# Editing a helical minibinder against a peptidyl-prolyl isomerase

The target is a eukaryotic peptidyl-prolyl cis-trans isomerase, or a domain of one, an enzyme that interconverts the cis and trans forms of peptide bonds preceding proline.

Target sequence: MTQWVQQYSKSRQRPYWFNPATGESRWEDPTTGEETPADKSVRASHLLVKHEGSRRPSSWRQEKITRSKEEADHIIRGYRARIVAGESFEAIAKTESDCSSAKNGGDLGWFDQGKMQPSFERAAFALNVGELSDIVESDSGLHIILRTG

Starting binder, 73 residues: QSRRERIRKILDRMMDRVNELNDYLDYLFSRLLDKYKNDKRMQRILKRIDEILDRMIIFMRRMIKRMRRILLQ

Predicted complex (target, then binder):
């Protein structure tokens, strides 16, 4: 009689069963056939444009960010239009984002519900994989979000 | 040669860590200010600490830029 052990997948944020005798893995309990529901997580990238009203109006790009929120809105809508037209999100984020994630093309990795600012989280979780958000506002500034996983 | 390039890489890495710290502090205080949104005393305390830490970040960036000018001139 093989004995299955329950393990945890960090990448999918859900439990699974592993059979050490066979090397087989499955999501459903081998006894009941029931799956434990996945913890909901997403992977996303973002591009941040700060403005004078941002909580921390400085970034790796500029010691003092003085642009108005209206100018920041104009700027980020321009980036969004370029991405929709086919330019690389990663390339634009790498040079233009006011977040330190710019070094990684804006990639924030995987995150669960409860881990981000509410407006950012709500927008990210509402996207399909590959989908680009509208302009999202947070205390940090203005974002566009690309869901990658 | 490689000495100047190595120094540049070290300073770039230091700046990266400072900017990552800034983003983390922004996230942290966003959550703390929301957690205590109905507590006026805690709001005032948190905003004061947030301001001090923001000043520290700016100072650290300036120091790294000064080191860059001195060591890579």
């Amino acid at each position: 009689m093989t004995q299955w052990v329950q393990q945890y997948s960090k990448s999918r944020q859900r439990p699974y069963w592993f059979n050490p005798a066979t090397g087989e893995s499955r999501w459903e309990d081998p006894t009941t056939g029931e799956e434990t529901p996945a913890d909901k997580s997403v992977r996303a990238s973002h591009l941040l444009v700060k403005h004078e009203g941002s909580r921390r109006p400085s970034s790796w790009r500029q010691e003092k960010i003085t642009r108005s929120k209206e100018e920041a809105d104009h700027i980020i809508r321009g980036y969004r239009a370029r991405i929709v037209a086919g330019e690389s999100f990663e390339a634009i984020a790498k040079t233009e984002s006011d977040c330190s994630s710019a070094k990684n093309g804006g990639d924030l990795g995987w995150f669960d519900q409860g881990k981000m600012q509410p407006s950012f989280e709500r927008a990210a979780f509402a996207l399909n994989v590959g989908e680009l958000s509208d302009i999202v506002e947070s205390d940090s500034g203005l974002h566009i979000i690309l869901r990658t996983g | 040669q490689s000495r100047r390039e190595r120094i540049r890489k070290i300073l770039d890495r230091m700046m990266d860590r400072v900017n990552e710290l800034n983003d983390y502090l922004d996230y942290l205080f966003s959550r703390l200010l929301d957690k205590y949104k109905n507590d006026k005393r805690m709001q005032r305390i948190l905003k004061r600490i947030d301001e001090i830490l923001d000043r520290m970040i700016i100072f650290m960036r300036r120091m790294i830029k000064r080191m860059r000018r001195i060591l890579l001139q």

The site consists mostly of loops. One target loop carries Arg55, Arg56, Ser58, Ser59, Trp60 and Glu63, and is joined by Ser100 and Lys103 on a helix, the stretch from Gly114 to Pro118, and Asp139 and Ser140. The binder lays two helices across this surface.

All structures and binding outcomes described here are computed predictions, not measurements. Each design makes one edit to the binder and is compared with the baseline, the best design up to that point.

## 1. Leucine 53 to serine

Leu53, on the binder's second helix, only grazes the target's Arg56. With serine here, the modelled interaction gets stronger, and this design becomes the baseline. Ser53 hydrogen-bonds to Arg56, while the binder's Asp50 gains a salt bridge with the target's Arg55 and a backbone hydrogen bond to Arg56. A small hydroxyl group probably suits the arginine's polar end better than a hydrocarbon does.

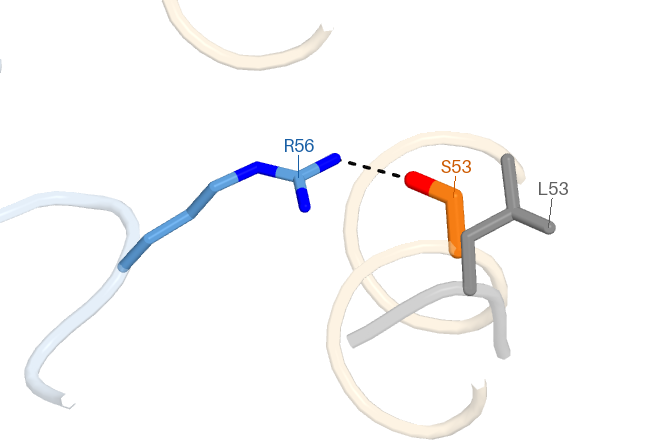
Leucine 53 to serine, with the old side chain in gray, the new one in orange and the target's Arg56 in blue. In every panel, a dashed line is a polar contact in that particular model; the text follows the consensus of the predictions, so the two can differ.

## 2. Aspartate 54 to asparagine

The binder's Asp54 lies against the target's Arg56 and forms a salt bridge with it. The neutral amide is predicted to be tolerated, without a gain, so the baseline stays. Asn54 keeps the packing but loses the bridge, which may be dispensable because Arg56 has other polar partners.

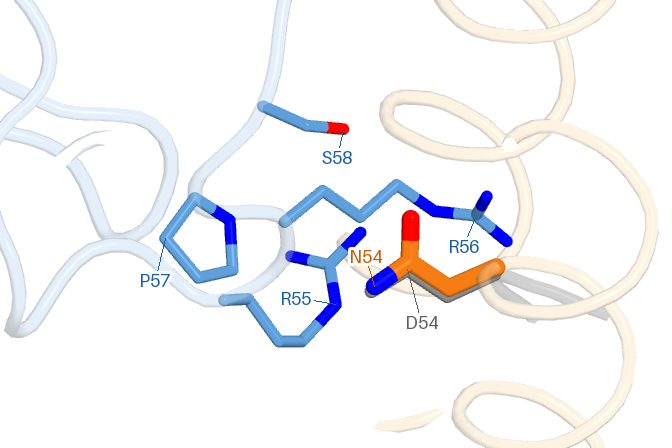
Aspartate 54 to asparagine, beside the target's Arg55, Arg56, Pro57 and Ser58.

## 3. Asparagine 19 to leucine

On the binder's first helix, Asn19 rests against the target's Trp60. Predicted binding is weaker with leucine, and the edit is dropped. Leu19 still meets the ring, but contacts shift along the second helix, where the binder's Asp54 loses its bridge to the target's Arg56. The cost may lie in a broader change of seating, since the local contact does not explain it.

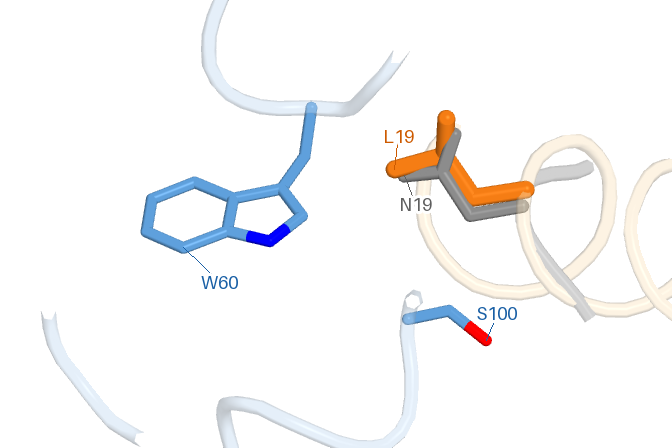
Asparagine 19 to leucine, with the target's Trp60 and Ser100.

## 4. Arginine 61 to tyrosine

The binder's Arg61 hydrogen-bonds to the target's Ser58 and leans on Ser59. Tyrosine is predicted to be severely damaging, so arginine stays. The ring touches the target's Ser58, Ser59, Trp60 and Glu63, but the hydrogen bond goes, as do salt bridges elsewhere to Arg55 and Arg56. A rigid ring seems a poor substitute for a flexible hydrogen-bond donor, even when it touches more of the loop.

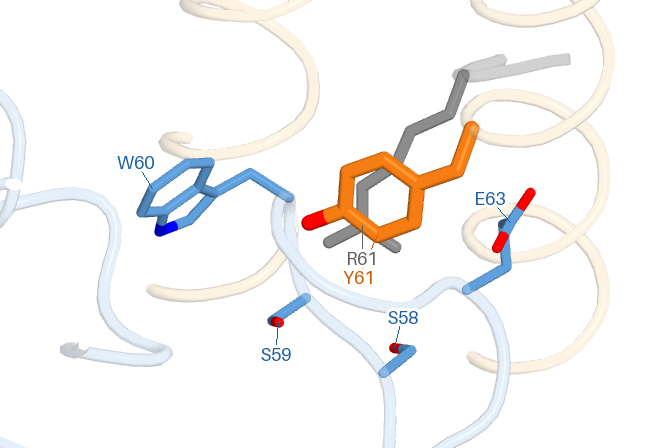
Arginine 61 to tyrosine, with the target's Ser58, Ser59, Trp60 and Glu63.

## 5. Tyrosine 27 to isoleucine

In the baseline, the binder's Tyr27 sits on the first helix against the target's Met116. Isoleucine is predicted to be advantageous, and it joins Ser53 in the new baseline. Ile27 meets the same methionine, so the contacts alone do not explain the gain. A compact aliphatic side chain may simply fit this nonpolar spot more easily.

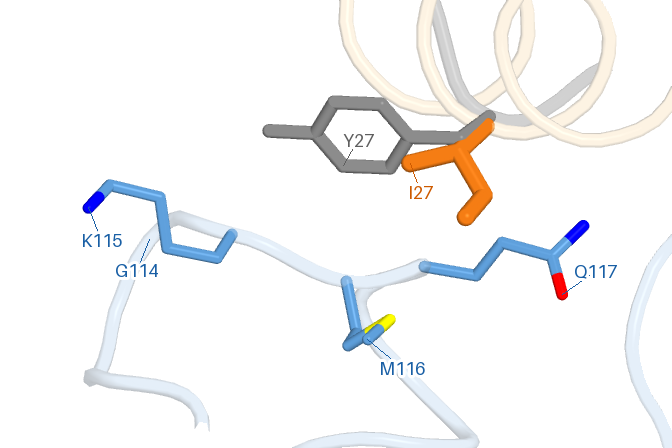
Tyrosine 27 to isoleucine, alongside the target's Gly114, Lys115, Met116 and Gln117.

## 6. Aspartate 50 to glutamate

From the binder's second helix, Asp50 forms salt bridges with the target's Arg55 and Arg56. The modelled interaction gets weaker with the longer acid, and aspartate is retained. Glu50 keeps these bridges, but the binder's Ser30 loses its hydrogen bond to the target's Asp139, and packing against the target's Ser100 loosens. Accommodating the extra methylene may nudge the first helix out of place.

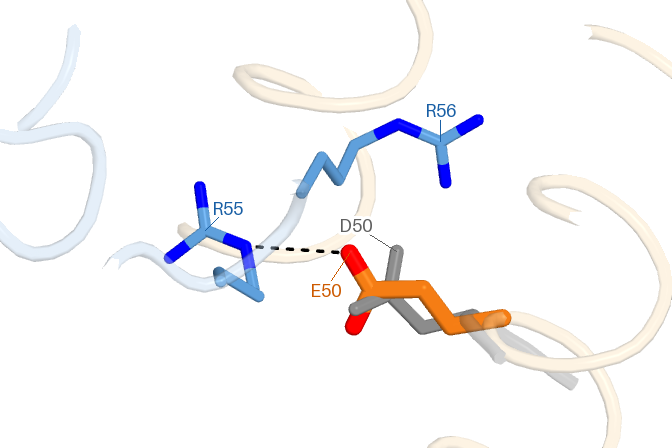
Aspartate 50 to glutamate, with the target's Arg55 and Arg56.

## 7. Glutamate 20 to glutamine

Glu20, on the binder's first helix, makes only glancing contact with the target's Ser100. Predicted binding is essentially unchanged with glutamine, and the baseline stands. Gln20 is just as peripheral, which suggests that the charge here matters little.

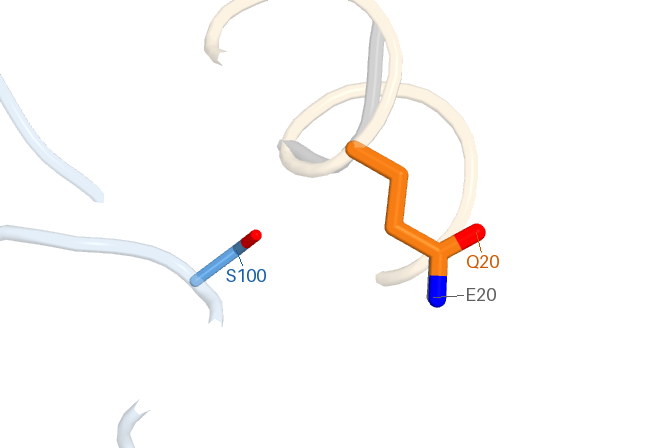
Glutamate 20 to glutamine, near the target's Ser100.

## 8. Serine 30 to aspartate

The binder's Ser30, on the first helix, touches the target's Gln117 and hydrogen-bonds to Asp139. Aspartate is predicted to be damaging and is not kept. Asp30 gains a salt bridge with the target's Arg55, but it gives up the hydrogen bond and puts a negative charge beside Asp139. Those costs probably outweigh the new bridge.

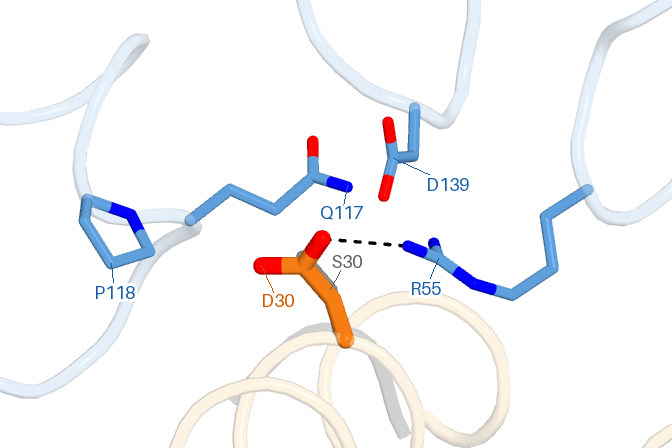
Serine 30 to aspartate, among the target's Arg55, Gln117, Pro118 and Asp139.

## 9. Aspartate 34 to asparagine

Further along the binder's first helix, Asp34 rests on the target's Pro118. With asparagine the modelled interaction holds steady, leaving the baseline as it is. Asn34 only brushes the proline, so neither the charge nor close packing appears essential here.

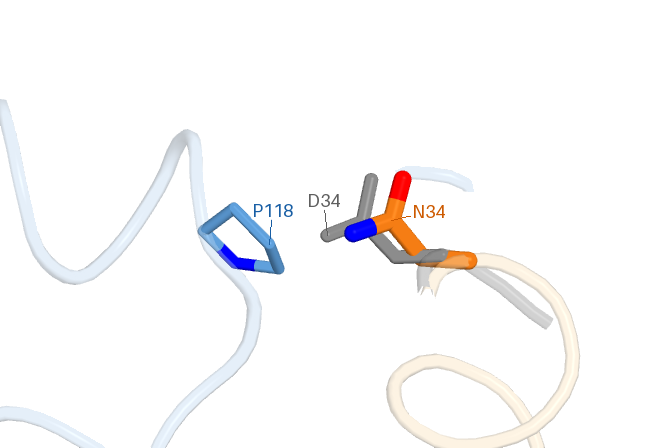
Aspartate 34 to asparagine, beside the target's Pro118.

## 10. Aspartate 34 to valine

The same binder aspartate, lying against the target's Pro118, now becomes nonpolar. Valine is predicted to be tolerated but brings no advantage, and it is not adopted. Val34 keeps contact with the proline ring. The pairing is chemically reasonable, but it may lie too near the rim to contribute much.

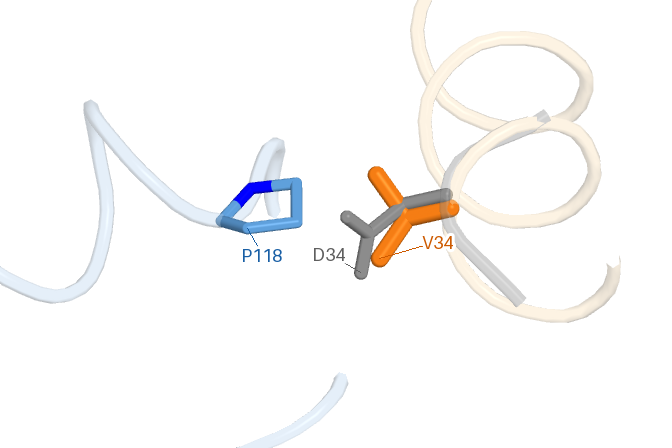
Aspartate 34 to valine, with the target's Pro118.

## 11. Arginine 61 to tyrosine, with Ile27 present

Tyrosine again replaces the binder's Arg61, which still hydrogen-bonds to the target's Ser58 and touches Ser59. Predicted binding is much weaker, and the edit is discarded. This time the ring merely skims the target's Ser58, Ser59 and Trp60. The two tyrosine designs pack differently but both lack the bond to Ser58, making its loss a likely part of the cost.

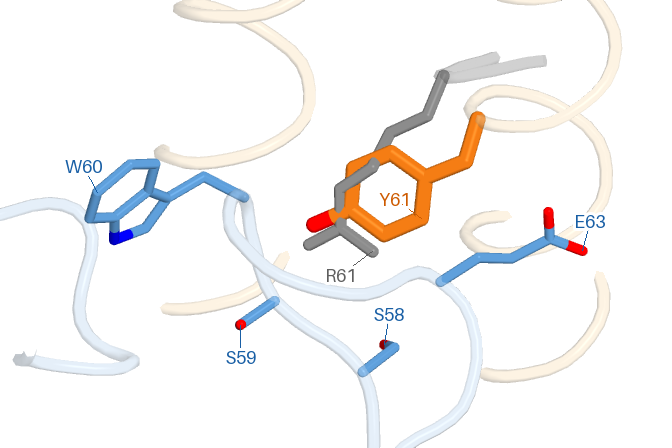
Arginine 61 to tyrosine, beside the target's Ser58, Ser59, Trp60 and Glu63.

## 12. Leucine 25 to glutamine

Leu25, on the binder's first helix, just reaches the target's Arg56. Glutamine leaves predicted binding about where it was, so leucine remains. Gln25 lies against Arg56 and hydrogen-bonds to it, but the binder loses some packing against the target's Met116 and Pro118. The gains and losses may cancel.

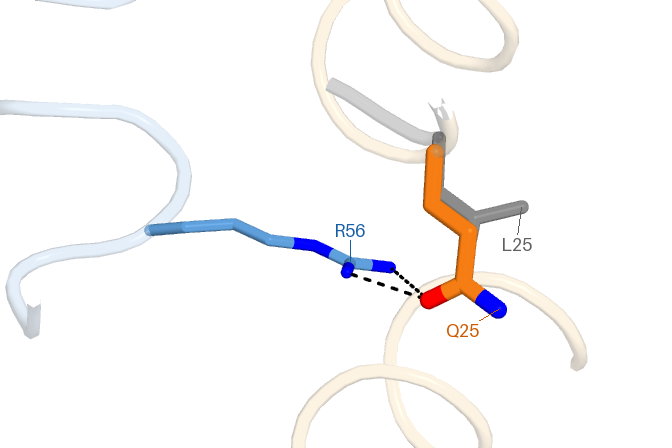
Leucine 25 to glutamine, with the target's Arg56.

## 13. Aspartate 16 to serine

Asp16, earlier in the binder's first helix, forms a salt bridge with the target's Lys103. The edit is predicted to be tolerated, and the baseline is unchanged. Ser16 hydrogen-bonds to the same lysine, apparently an adequate replacement for the charge pair.

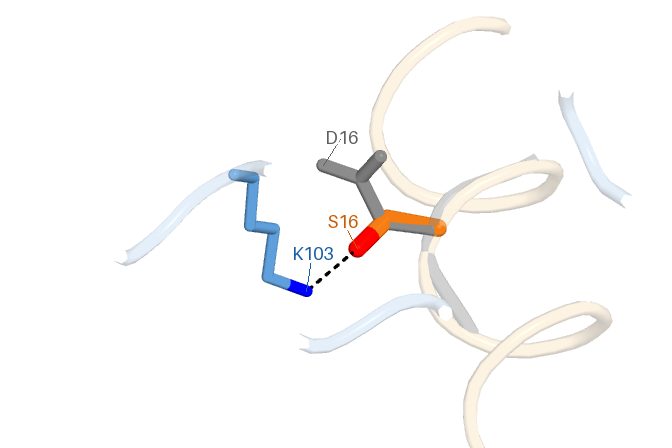
Aspartate 16 to serine, next to the target's Lys103.

## 14. Arginine 31 to isoleucine

From the binder's first helix, Arg31 runs along the target's Gly114, Lys115 and Met116 and hydrogen-bonds to the Gly114 backbone. The modelled interaction is about as strong with isoleucine, which is not carried forward. Ile31 loses the hydrogen bond but still meets Lys115 and Met116, so nonpolar contact seems to suffice.

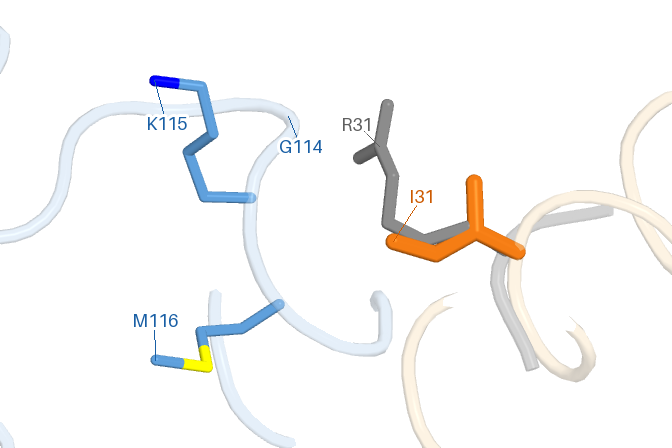
Arginine 31 to isoleucine, with the target's Gly114, Lys115 and Met116.

## 15. Aspartate 54 to asparagine, with Ile27 present

The binder's Asp54, still salt-bridged to the target's Arg56, is neutralized in the current baseline. Predicted binding stays much the same, and aspartate remains. Asn54 rests against Arg56 without the bridge, as in design 2, supporting the idea that this charge is dispensable.

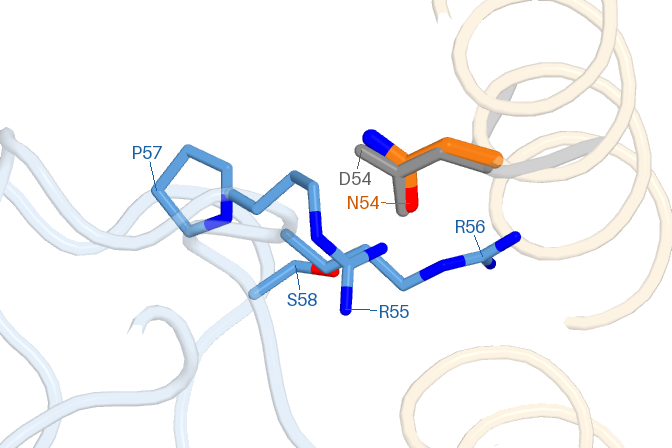
Aspartate 54 to asparagine, with the target's Arg55, Arg56, Pro57 and Ser58.

## 16. Aspartate 50 to arginine

This edit reverses the charge of the binder's Asp50, which pairs with the target's Arg55 and Arg56. The modelled interaction gets far weaker, and the design is set aside. Arg50 loses the salt bridges and brings its positive charge up against Arg55. Lost attraction and added repulsion probably explain why it fares worse than glutamate, which only lengthens the side chain.

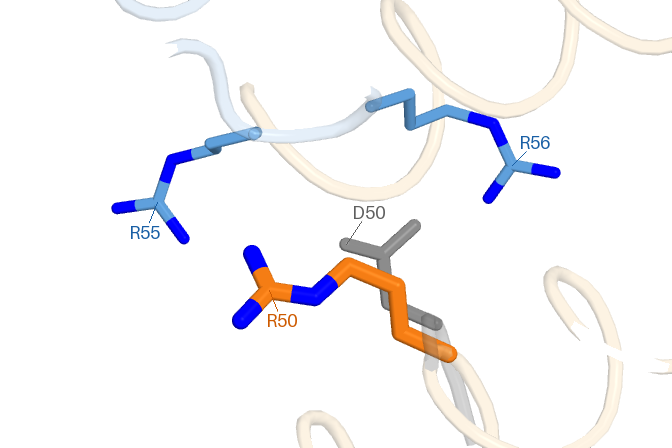
Aspartate 50 to arginine, beside the target's Arg55 and Arg56.

## 17. Arginine 31 to lysine

Lysine preserves the charge of the binder's Arg31, which bonds to the target's Gly114 backbone and touches Lys115 and Met116. The edit is predicted to be tolerated, with no change of baseline. Lys31 keeps the hydrogen bond and loses the packing, roughly the reverse of isoleucine, so neither contact appears individually necessary.

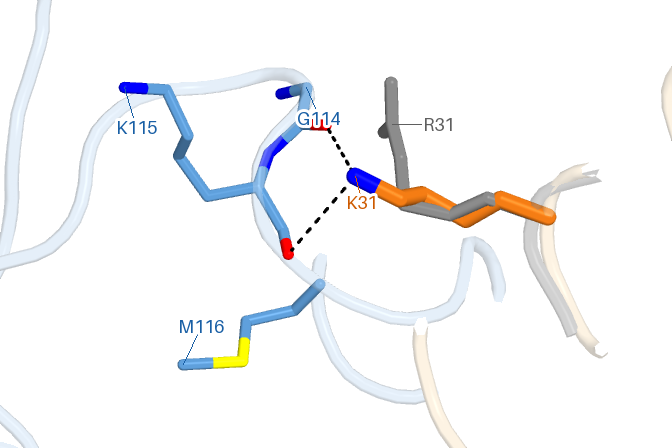
Arginine 31 to lysine, alongside the target's Gly114, Lys115 and Met116.

## 18. Arginine 61 to glutamate

An acid replaces the binder's Arg61 at its contact with the target's Ser58 and Ser59. Predicted binding is weaker, and arginine is kept. Glu61 makes no lasting contact with the target, probably because it is shorter and cannot donate a hydrogen bond. The penalty is smaller than with tyrosine, suggesting that an ill-fitting ring costs more than an absent contact.

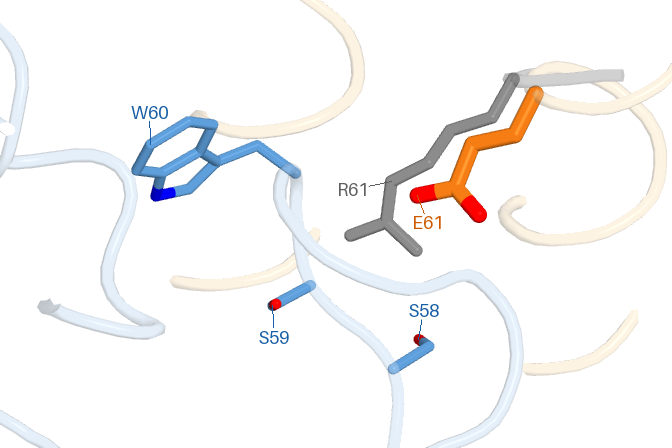
Arginine 61 to glutamate, with the target's Ser58, Ser59 and Trp60.

## The best design and what the target wants

The best overall is design 5, which combines leucine 53 to serine with tyrosine 27 to isoleucine. Its predicted binding is much stronger than that of the starting binder, and its interface is modelled with confidence.

Final sequence: QSRRERIRKILDRMMDRVNELNDYLDILFSRLLDKYKNDKRMQRILKRIDEISDRMIIFMRRMIKRMRRILLQ

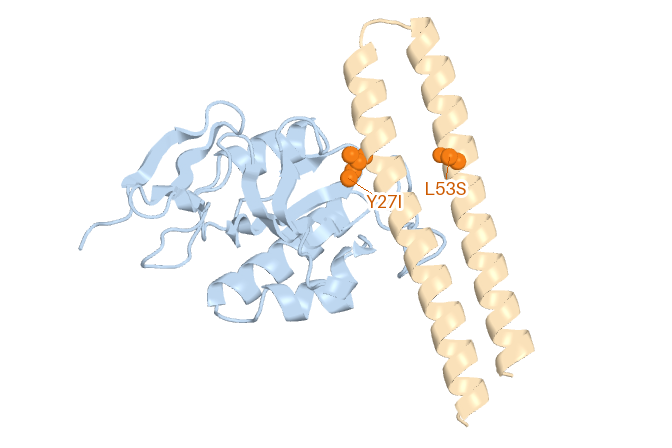
The whole final complex, with the target in pale blue, the binder in pale orange and the edited side chains, Ser53 and Ile27, as orange spheres.

The predictions favor a binder that surrounds the target's Arg55 and Arg56 with short acidic and polar side chains, especially aspartate at binder position 50 and serine at 53. They also favor a compact aliphatic residue at 27 against the target's Met116, and arginine at 61 reaching the target's Ser58. On the binder's first helix, serine is preferred to aspartate at 30, and asparagine to leucine at 19.

The binder's Asn22, Asp23, Asp26, Ile58 and Arg62 also contact the target, but no edit tests their importance. Binder positions 16, 20, 25, 31, 34 and 54 accept the individual substitutions tried, without predicted gain.

The changes to avoid, by these predictions, are a longer or positive side chain at binder position 50, tyrosine or glutamate at 61, leucine at 19, and an acid at 30 beside the target's Asp139. An added contact is not enough in itself: the favored side chains suit the neighboring charges and leave the rest of the modelled interface in place.